User: The target is a leucine-rich repeat domain-containing protein from Flammeovirga.

Target sequence: MKTSKKFLLTFALLGLFSFTFNNDPNTFLNKGLNNIAKEDYLQAISNFTMAISIQNDLAEAYYHRAISKDLFGKKQGFYNSDFCLDFIDAMKYGYNPAIEKLYELGRSECFLLKSAALMPDKAFCIDISSQNINSISNQFSEFGNLVSLNASNNGLQDLGTIYNSCPYIIALDLGDNDISYIPSDLSKLQYLYELNLSNNSIENIPDELTQLEAVTFLNLRGNKLTSIPKDIGNMKSIKLLDLSLNKIEKLPKSISALENLETLVLSGNPISKTEIKRLETDLPNTKIMFDVQ

Starting minibinder sequence: ALFALAFDSAEDAEEFLDELRDRIEDLGDDKWQFPDGSRLYYVDPDSDDPDDDDGPPLIFMIYQSDDEDAEEDFKRLAREEFGRDVEEI

This is the structural model for those sequences.
């Protein structure tokens, strides 16, 4: 038997054009989902790969392939962070459930900067906290797949250009630095899920921050804020908003639009009893933490 | 990481395995192991599916290793000995 025709170079080119089979990528997506239900994770991976080869922007197939890779690795007793690449693709192609899963599963192994530089395309989580660093400009240009950065407890005064170099960041910790100004370009981190800016010297939040619709955990504790953006209600995903230890007297009316807000921390602000009662009325399902003194 | 080769038929996949027979240990259940500890899996996406509206008779050989040198050795083996490129999946 001759096999004179070489196989295609990529699964994207494994297309079914020469066959009379069903070319609907959803057929293979559904088979993969059934494989997951039976805990046949390697078969699931194979079926999702076929779905992707037919339609390379099928976000749900990337999402479930990532899940299957994680579960397969756990079952076989090896770590496989490569599932993060599939979550990034699912997220990039508009499957937002991938953001929370990547936050939960993609941050289990974090590298020092030197270690990350050995495999930059697979450096998904980097920890440079407490390194006495004053700048993070061009050193991150090679980590295009970075999803989590801990840069807390340094001497940073700005964010450099990380939002151009690392577009897939979902978790950013800048707590305990010397930041006084947040650039509007932070809104380029459209997948941002957790943002920690605690214990800086921030006086103003740019209106553009309200464009970050995926932010679920926002920590602004211990800054110099007198207000937050009037359109904060656009940030529908916020579950925890920590504004403690600022100079806030009132919150904008739009705060009532935060339907998912579970906890609002206002301790250590000059907020009147009248304003607290308004907030309790506007946010009846939110735990509001404050000092009565 | 995981890498895949796709085959148009079980016969082609079995020929690939036959050429490797003396270099891999059969672990049973469509699994093999190279001396460096990396693994090879045979996967028929349709094997557990009673549904007849399925796609092509493609077979996958899935390679798994935690070692970059082993991964590069496998890629070179596939390309040079079998004329096949592998894809990281």
């Amino acid at each position: 038997m001759k096999t004179s025709k070489k196989f295609l170079l990529t699964f994207a080119l494994l297309g079914l054009f020469s066959f009379t089979f069903n070319n609907d990528p959803n057929t293979f997506l559904n088979k993969g989902l059934n494989n997951i239900a039976k805990e046949d994770y390697l078969q699931a991976i194979s079926n999702f790969t076929m779905a992707i080869s037919i339609q390379n922007d099928l976000a749900e197939a990337y999402y479930h392939r990532a899940i299957s890779k994680d579960l397969f690795g756990k079952k076989q007793g090896f770590y496989n962070s490569d599932f993060c690449l599939d979550f990034i693709d699912a997220m990039k192609y508009g499957y937002n459930p991938a953001i929370e899963k990547l936050y939960e599963l993609g941050r289990s192994e974090c590298f020092l900067l030197k270690s990350a530089a050995l495999m930059p395309d697979k450096a998904f989580c980097i920890d440079i906290s407490s390194q006495n660093i004053n700048s993070i400009s061009n050193q991150f240009s090679e980590f295009g797949n970075l999803v989590s950065l801990n840069a807390s407890n340094n001497g940073l005064q700005d964010l450099g250009t990380i939002y151009n170099s690392c577009p897939y960041i979902i978790a950013l910790d800048l707590g305990d630095n010397d930041i006084s100004y947040i650039p509007s370009d932070l809104s380029k981190l459209q997948y941002l899920y957790e943002l920690n800016l605690s214990n800086n010297s921030i006086e103003n939040i740019p209106d553009e921050l309200t464009q970050l619709e995926a932010v679920t955990f926002l920590n602004l504790r211990g800054n110099k804020l007198t207000s937050i953006p009037k359109d904060i209600g656009n940030m529908k995903s916020i579950k925890l908003l920590d504004l403690s230890l600022n100079k806030i007297e009132k919150l904008p009316k739009s705060i009532s639009a935060l339907e998912n807000l579970e906890t609002l921390v206002l301790s250590g602000n000059p907020i009147s009893k009248t304003e607290i009662k308004r907030l309790e009325t506007d946010l009846p399902n939110t735990k509001i933490m404050f000092d009565v003194q | 990481a995981l890498f895949a080769l796709a085959f148009d038929s079980a016969e082609d996949a079995e020929e690939f395995l036959d050429e490797l027979r003396d270099r891999i240990e059969d672990l049973g259940d469509d699994k093999w192991q190279f001396p460096d500890g990396s693994r090879l899996y045979y996967v028929d996406p349709d094997s557990d599916d009673p549904d007849d509206d399925d796609g092509p008779p493609l077979i996958f050989m899935i390679y798994q290793s935690d070692d970059e040198d082993a991964e590069e050795d496998f890629k070179r083996l596939a390309r040079e000995e079998f004329g096949r490129d592998v894809e990281e999946i």

Reply: Every structure here is computed, and every binding outcome is inferred from those models rather than measured.

User: Evaluate the effect of the binder substitutions Asp46Tyr and Gln64Arg on affinity.

Reply: Predicted affinity decreases. In the starting binder, loop residue Asp46 forms a salt bridge with target Lys31, and Gln64 on strand 5 rests against target Phe78. Tyrosine removes a negative charge and arginine adds a positive one, but the variant cannot be placed reliably, so the cause is unclear. The starting design remains the parent sequence.

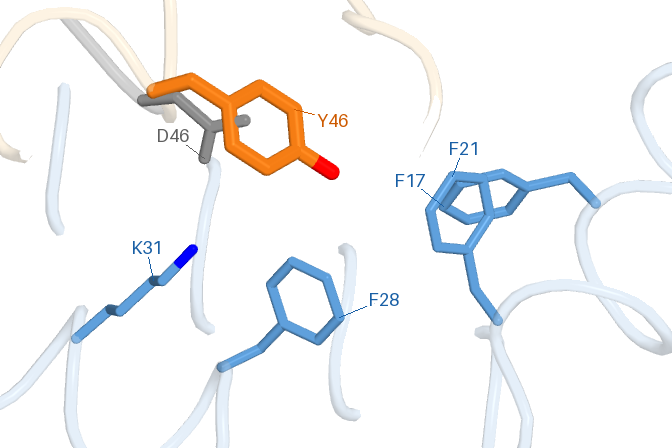
Asp46Tyr near target Phe17, Phe21, Phe28 and Lys31, with the old side chain gray, the new one orange and target residues blue. Here and below, any dashes link polar atoms that lie close in one sampled model; some don't hold up in repeat predictions, and the text doesn't count them.

User: Does the variant with Asp49Glu and Phe60Ser lose or gain affinity relative to the parent sequence?

Reply: Neither gain nor loss is predicted, so the parent stays. Serine gives up the packing of Phe60, on strand 5, against target Phe11, Ser46 and Met50. The binder shifts, its longer loop residue Glu49 reaches target Lys31 for a salt bridge, and its Leu58 and Ile59 gain packing. These contacts may offset the missing ring.

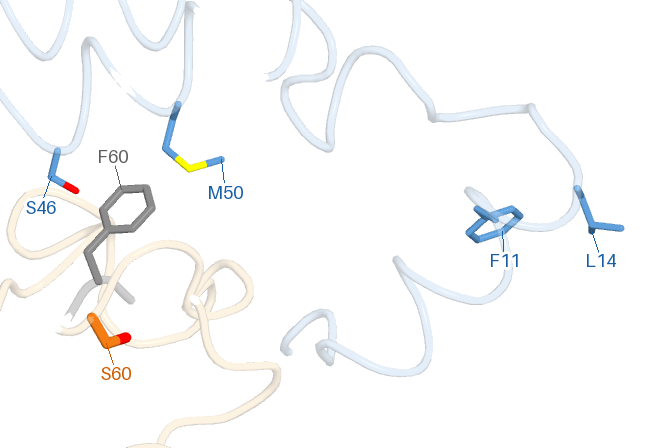
Phe60Ser with target Phe11, Leu14, Ser46 and Met50.

User: How do Asp8Phe and Val43His affect recognition of the target?

Reply: Modelled recognition suffers greatly, and both are dropped. Binder loop residue Asp8 has no stable contact, whereas Val43 on strand 4 sits against target Leu42 and Gln43. A larger, polar histidine may fit poorly there, though no dependable structure emerges and Asp8Phe could also contribute.

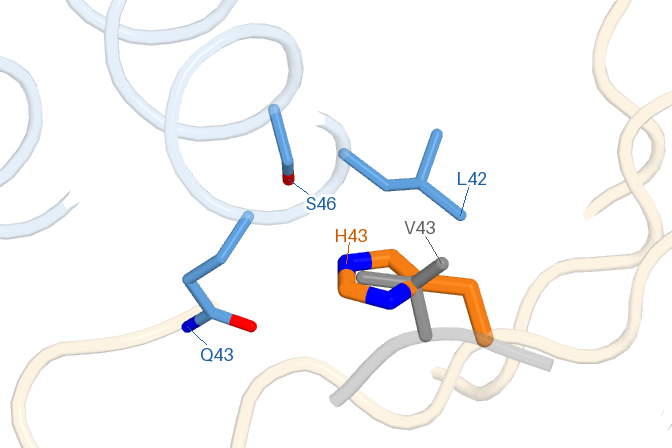
Val43His with target Leu42, Gln43 and Ser46.

User: Evaluate the effect of Phe60Tyr and Asp85Glu on affinity.

Reply: Computed affinity decreases, so the parent is kept. Tyrosine adds a hydroxyl to the ring lying against target Phe11, Ser46 and Met50, while binder loop residue Asp85 has no regular partner. Burying that hydroxyl might be costly, but the variant's placement is too uncertain to tell.

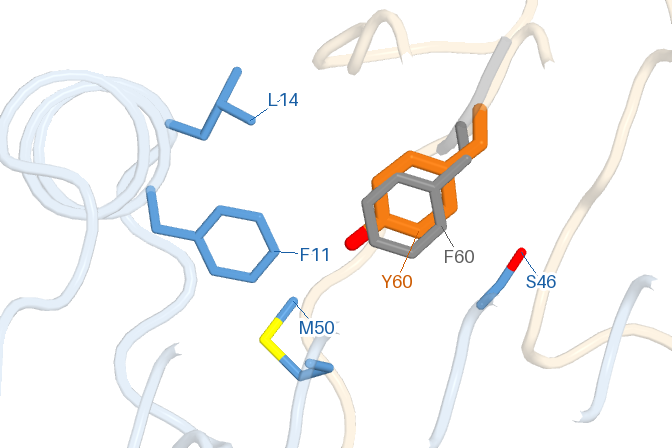
Phe60Tyr with target Phe11, Leu14, Ser46 and Met50.

User: Is affinity lost or gained with Glu68Tyr and Ile89Pro?

Reply: A large loss is predicted, and neither is retained. Binder Glu68, in helix 2, only grazes target Met119. The terminal Ile89 packs against target Thr49 and hydrogen-bonds through its backbone to target Lys69. Proline could disturb both interactions by constraining the backbone, although there is no trustworthy pose to confirm this or clear the tyrosine.

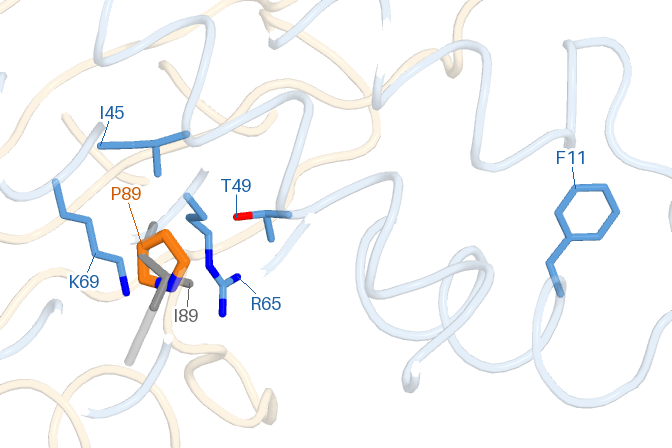
Ile89Pro with target Phe11, Ile45, Thr49, Arg65 and Lys69.

User: Help me understand what Ala1Gln and Glu15Ser do to recognition.

Reply: Recognition is expected to suffer, so the parent stands. Binder Ala1, opening strand 1, lightly touches target Asn80, Asp82 and Lys122, and Glu15 in helix 1 makes no lasting contact. The variant has no reliable binding mode, and these sparse contacts do not explain the decline.

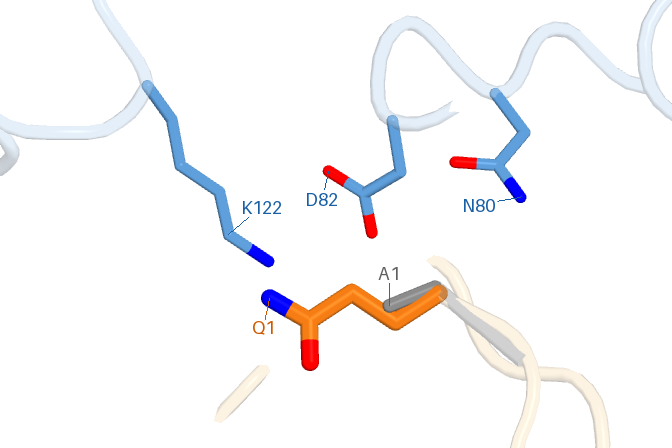
Ala1Gln with target Asn80, Asp82 and Lys122.

User: Evaluate Ala1Tyr and Glu15Met at the same positions.

Reply: Predicted affinity again decreases, and the pair is discarded. A bulky ring replaces the methyl group near target Asp82 and Lys122, and the binder's helix loses a charge. The complex is again uncertain, and either substitution could be responsible.

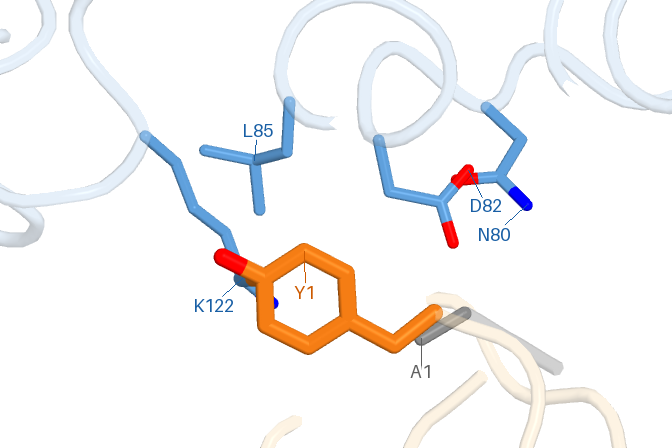
Ala1Tyr with target Asn80, Asp82, Leu85 and Lys122.

User: Does the binder lose or gain affinity with Glu15Gln and Asp44Leu?

Reply: Neither, by prediction, leaving the parent unchanged. Binder position 15 still has no steady partner, and loop position 44 trades a backbone hydrogen bond to target Gln43 for a glancing contact. As the pose moves, neighbouring polar contacts disappear, including the salt bridge to target Lys31. Possibly in compensation, binder Tyr41 meets target Gln76 and binder Asp46 hydrogen-bonds to target Asn35.

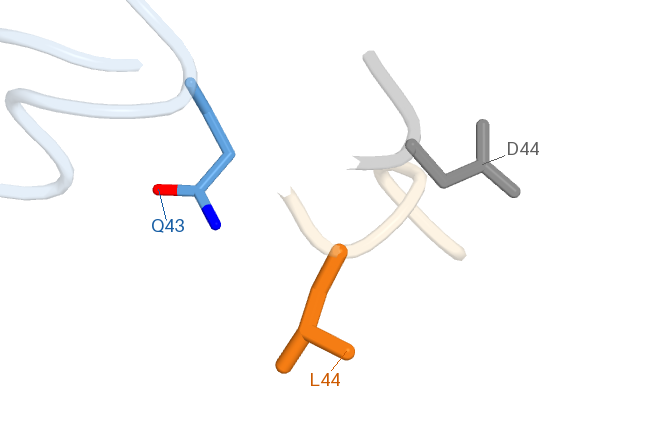
Asp44Leu with target Gln43.

User: What happens to recognition with Ala1Pro and Asp85Phe?

Reply: Modelled recognition looks essentially the same, so neither is adopted. Proline brushes the same target residues as alanine. Phe85 gives its binder loop a hydrophobic contact with target Leu9, but polar links to target Lys31, Gln43 and Asn47 vanish elsewhere, perhaps cancelling any benefit.

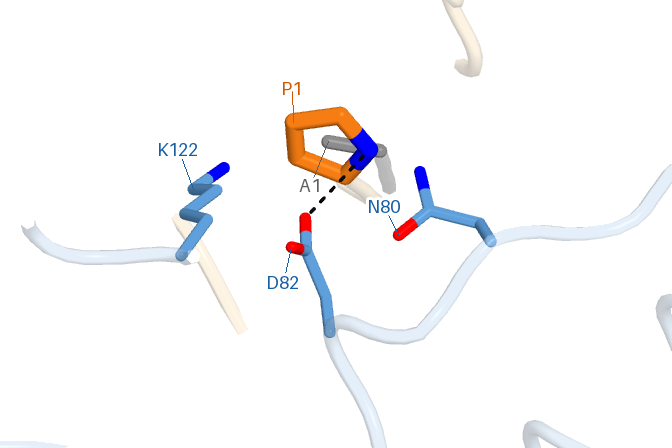
Ala1Pro with target Asn80, Asp82 and Lys122.

User: Evaluate the effect of Phe7Tyr and Asp66Gly on affinity.

Reply: Affinity is predicted to decrease, and the parent is retained. Binder Tyr7 on strand 1 gains packing against target Leu8, while Gly66 loses the aspartate's faint contact with target Phe78 and Tyr79. Glycine may loosen its loop, but the contacts alone do not account for the result.

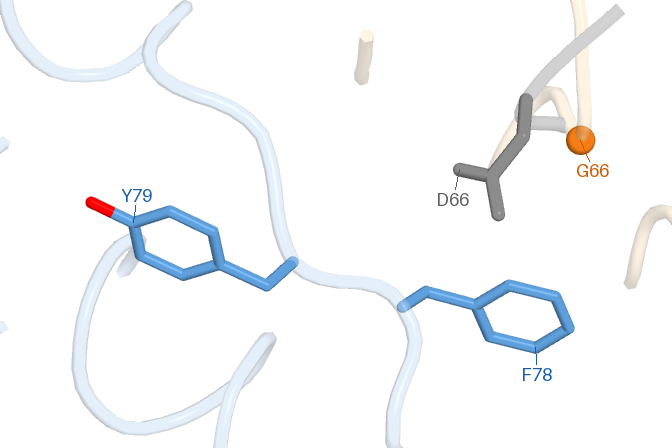
Asp66Gly with target Phe78 and Tyr79.

User: Does the variant with Asp8Glu and Asp44Gln lose or gain affinity?

Reply: It gains predicted affinity and becomes the parent sequence. Binder Glu8, one methylene longer than aspartate, reaches target Phe17. Gln44 only skims target Gln43, losing the backbone hydrogen bond, and nearby polar contacts go too. In the shifted pose, binder Leu58 and Phe60 both pack against target Leu14, and binder Tyr41 against target Gln76. Better hydrophobic packing plausibly outweighs the losses, though this step isolates neither substitution.

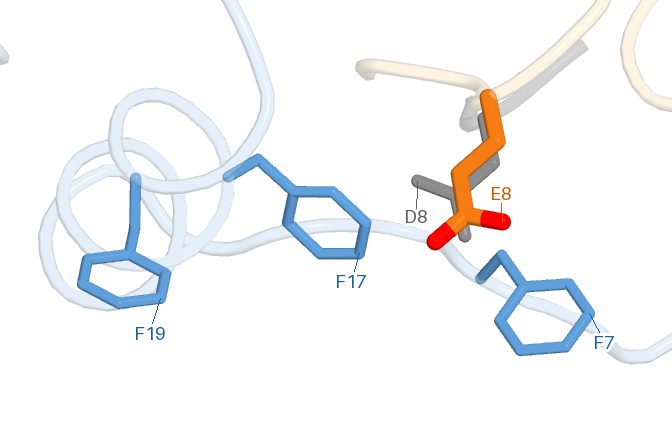
Asp8Glu with target Phe7, Phe17 and Phe19.

User: How do Glu81Pro and Glu88Trp affect recognition by this parent sequence?

Reply: Predicted recognition suffers badly, and both are set aside. Binder Glu81 hardly contacts target Lys5, but lies in helix 2, which proline could disrupt. Loop residue Glu88 sits near the like-charged target Asp82 and forms a salt bridge with target Lys122 that tryptophan cannot make. Without a credible pose, both explanations remain tentative.

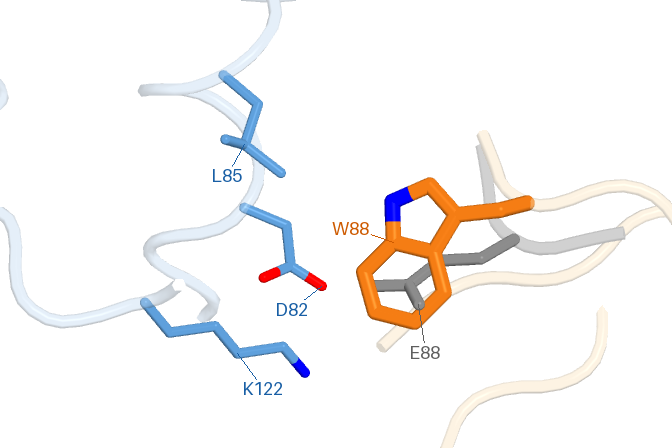
Glu88Trp with target Asp82, Leu85 and Lys122.

User: Evaluate the effect of Phe60Tyr with Ile62Val on affinity.

Reply: Computed affinity decreases, so neither strand 5 substitution carries forward. Binder Tyr60 hydrogen-bonds to target Ser46 and packs against target Phe11 instead of Leu14, while the smaller Val62 still meets target Leu42. The binder moves, gaining packing at Ile89, but its Leu58 leaves target Leu14 and its Ala4 and Glu87 leave target Phe11. The new contacts apparently do not repay the lost packing.

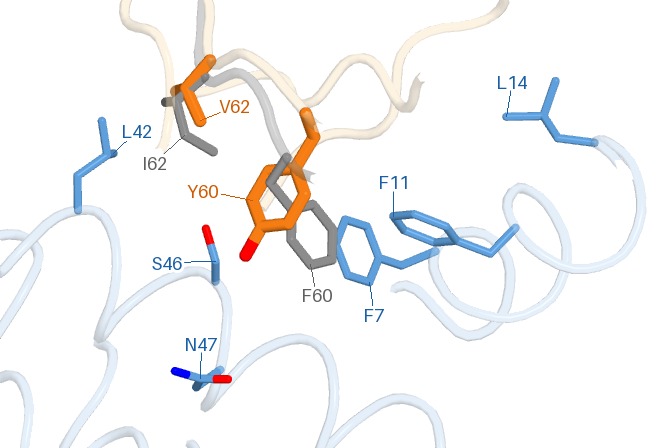
Phe60Tyr and Ile62Val with target Phe7, Phe11, Leu14, Leu42, Ser46 and Asn47.

User: Is affinity lost or gained with Leu2Tyr and Asp46Gly?

Reply: A large gain is predicted, and both are kept. On strand 1, the parent's Leu2 packs only against target Lys69. Tyr2 lies against target Ile45, Lys69 and Phe72 and hydrogen-bonds to the backbone of Lys69 and Gly73, a site that seems to suit both ring and hydroxyl. Binder Asp46 merely grazes target Asn35, whereas Gly46 makes backbone hydrogen bonds to target Lys31 and Asn47, perhaps because glycine lets the loop approach closely. Binder Ala1 also gains contact with target Asp82, and binder Arg39 with target Gln76 and Phe78, while binder Ile62 leaves target Leu42. The credit belongs to the pair.

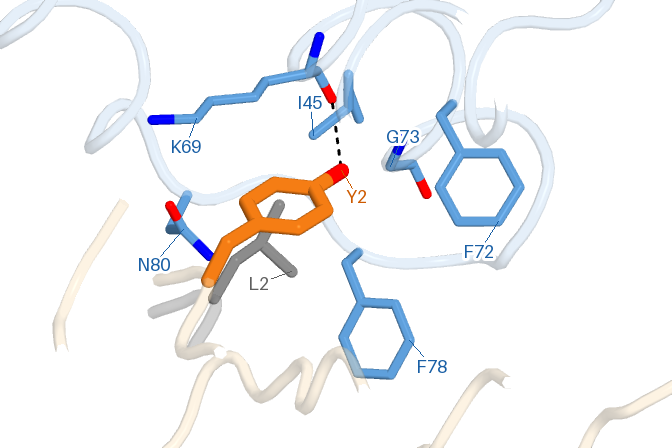
Leu2Tyr with target Ile45, Lys69, Phe72, Gly73, Phe78 and Asn80.

User: Which design is best overall?

Reply: The one carrying Leu2Tyr, Asp8Glu, Asp44Gln and Asp46Gly, which is predicted to bind far better than the start.

Final sequence: AYFALAFESAEDAEEFLDELRDRIEDLGDDKWQFPDGSRLYYVQPGSDDPDDDDGPPLIFMIYQSDDEDAEEDFKRLAREEFGRDVEEI

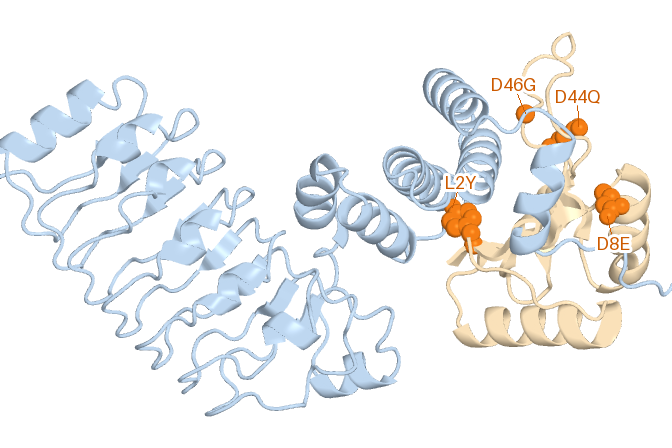
The whole final complex, with the target pale blue, the binder pale orange and side chains that differ from the start as orange spheres.

User: What does this target want from a binder?

Reply: The predictions favor a hydrophobic strand surface edged with hydrogen bonds. Binder Leu58 and Phe60 together cover target Phe11, Leu14, Phe17 and Met50, binder Tyr41 and Val43 cover target Leu42, and binder Ile89 rests on target Phe11 and Thr49. They favor an aromatic ring with a hydroxyl at binder position 2 together with glycine at 46, and the longer Glu8, which ends up against target Leu9, together with neutral Gln44. The original salt bridge to target Lys31 appears dispensable.

They disfavor binder variants with proline at 81 or 89, histidine at 43, phenylalanine at 8, tryptophan in place of the salt-bridging Glu88, or glycine in place of Asp66, which hydrogen-bonds to target Asn80 in the final model. Both variants with Tyr60 fare worse, although one with Ser60 holds level in a shifted pose. Each caution comes from paired substitutions, so none establishes the effect of a single residue.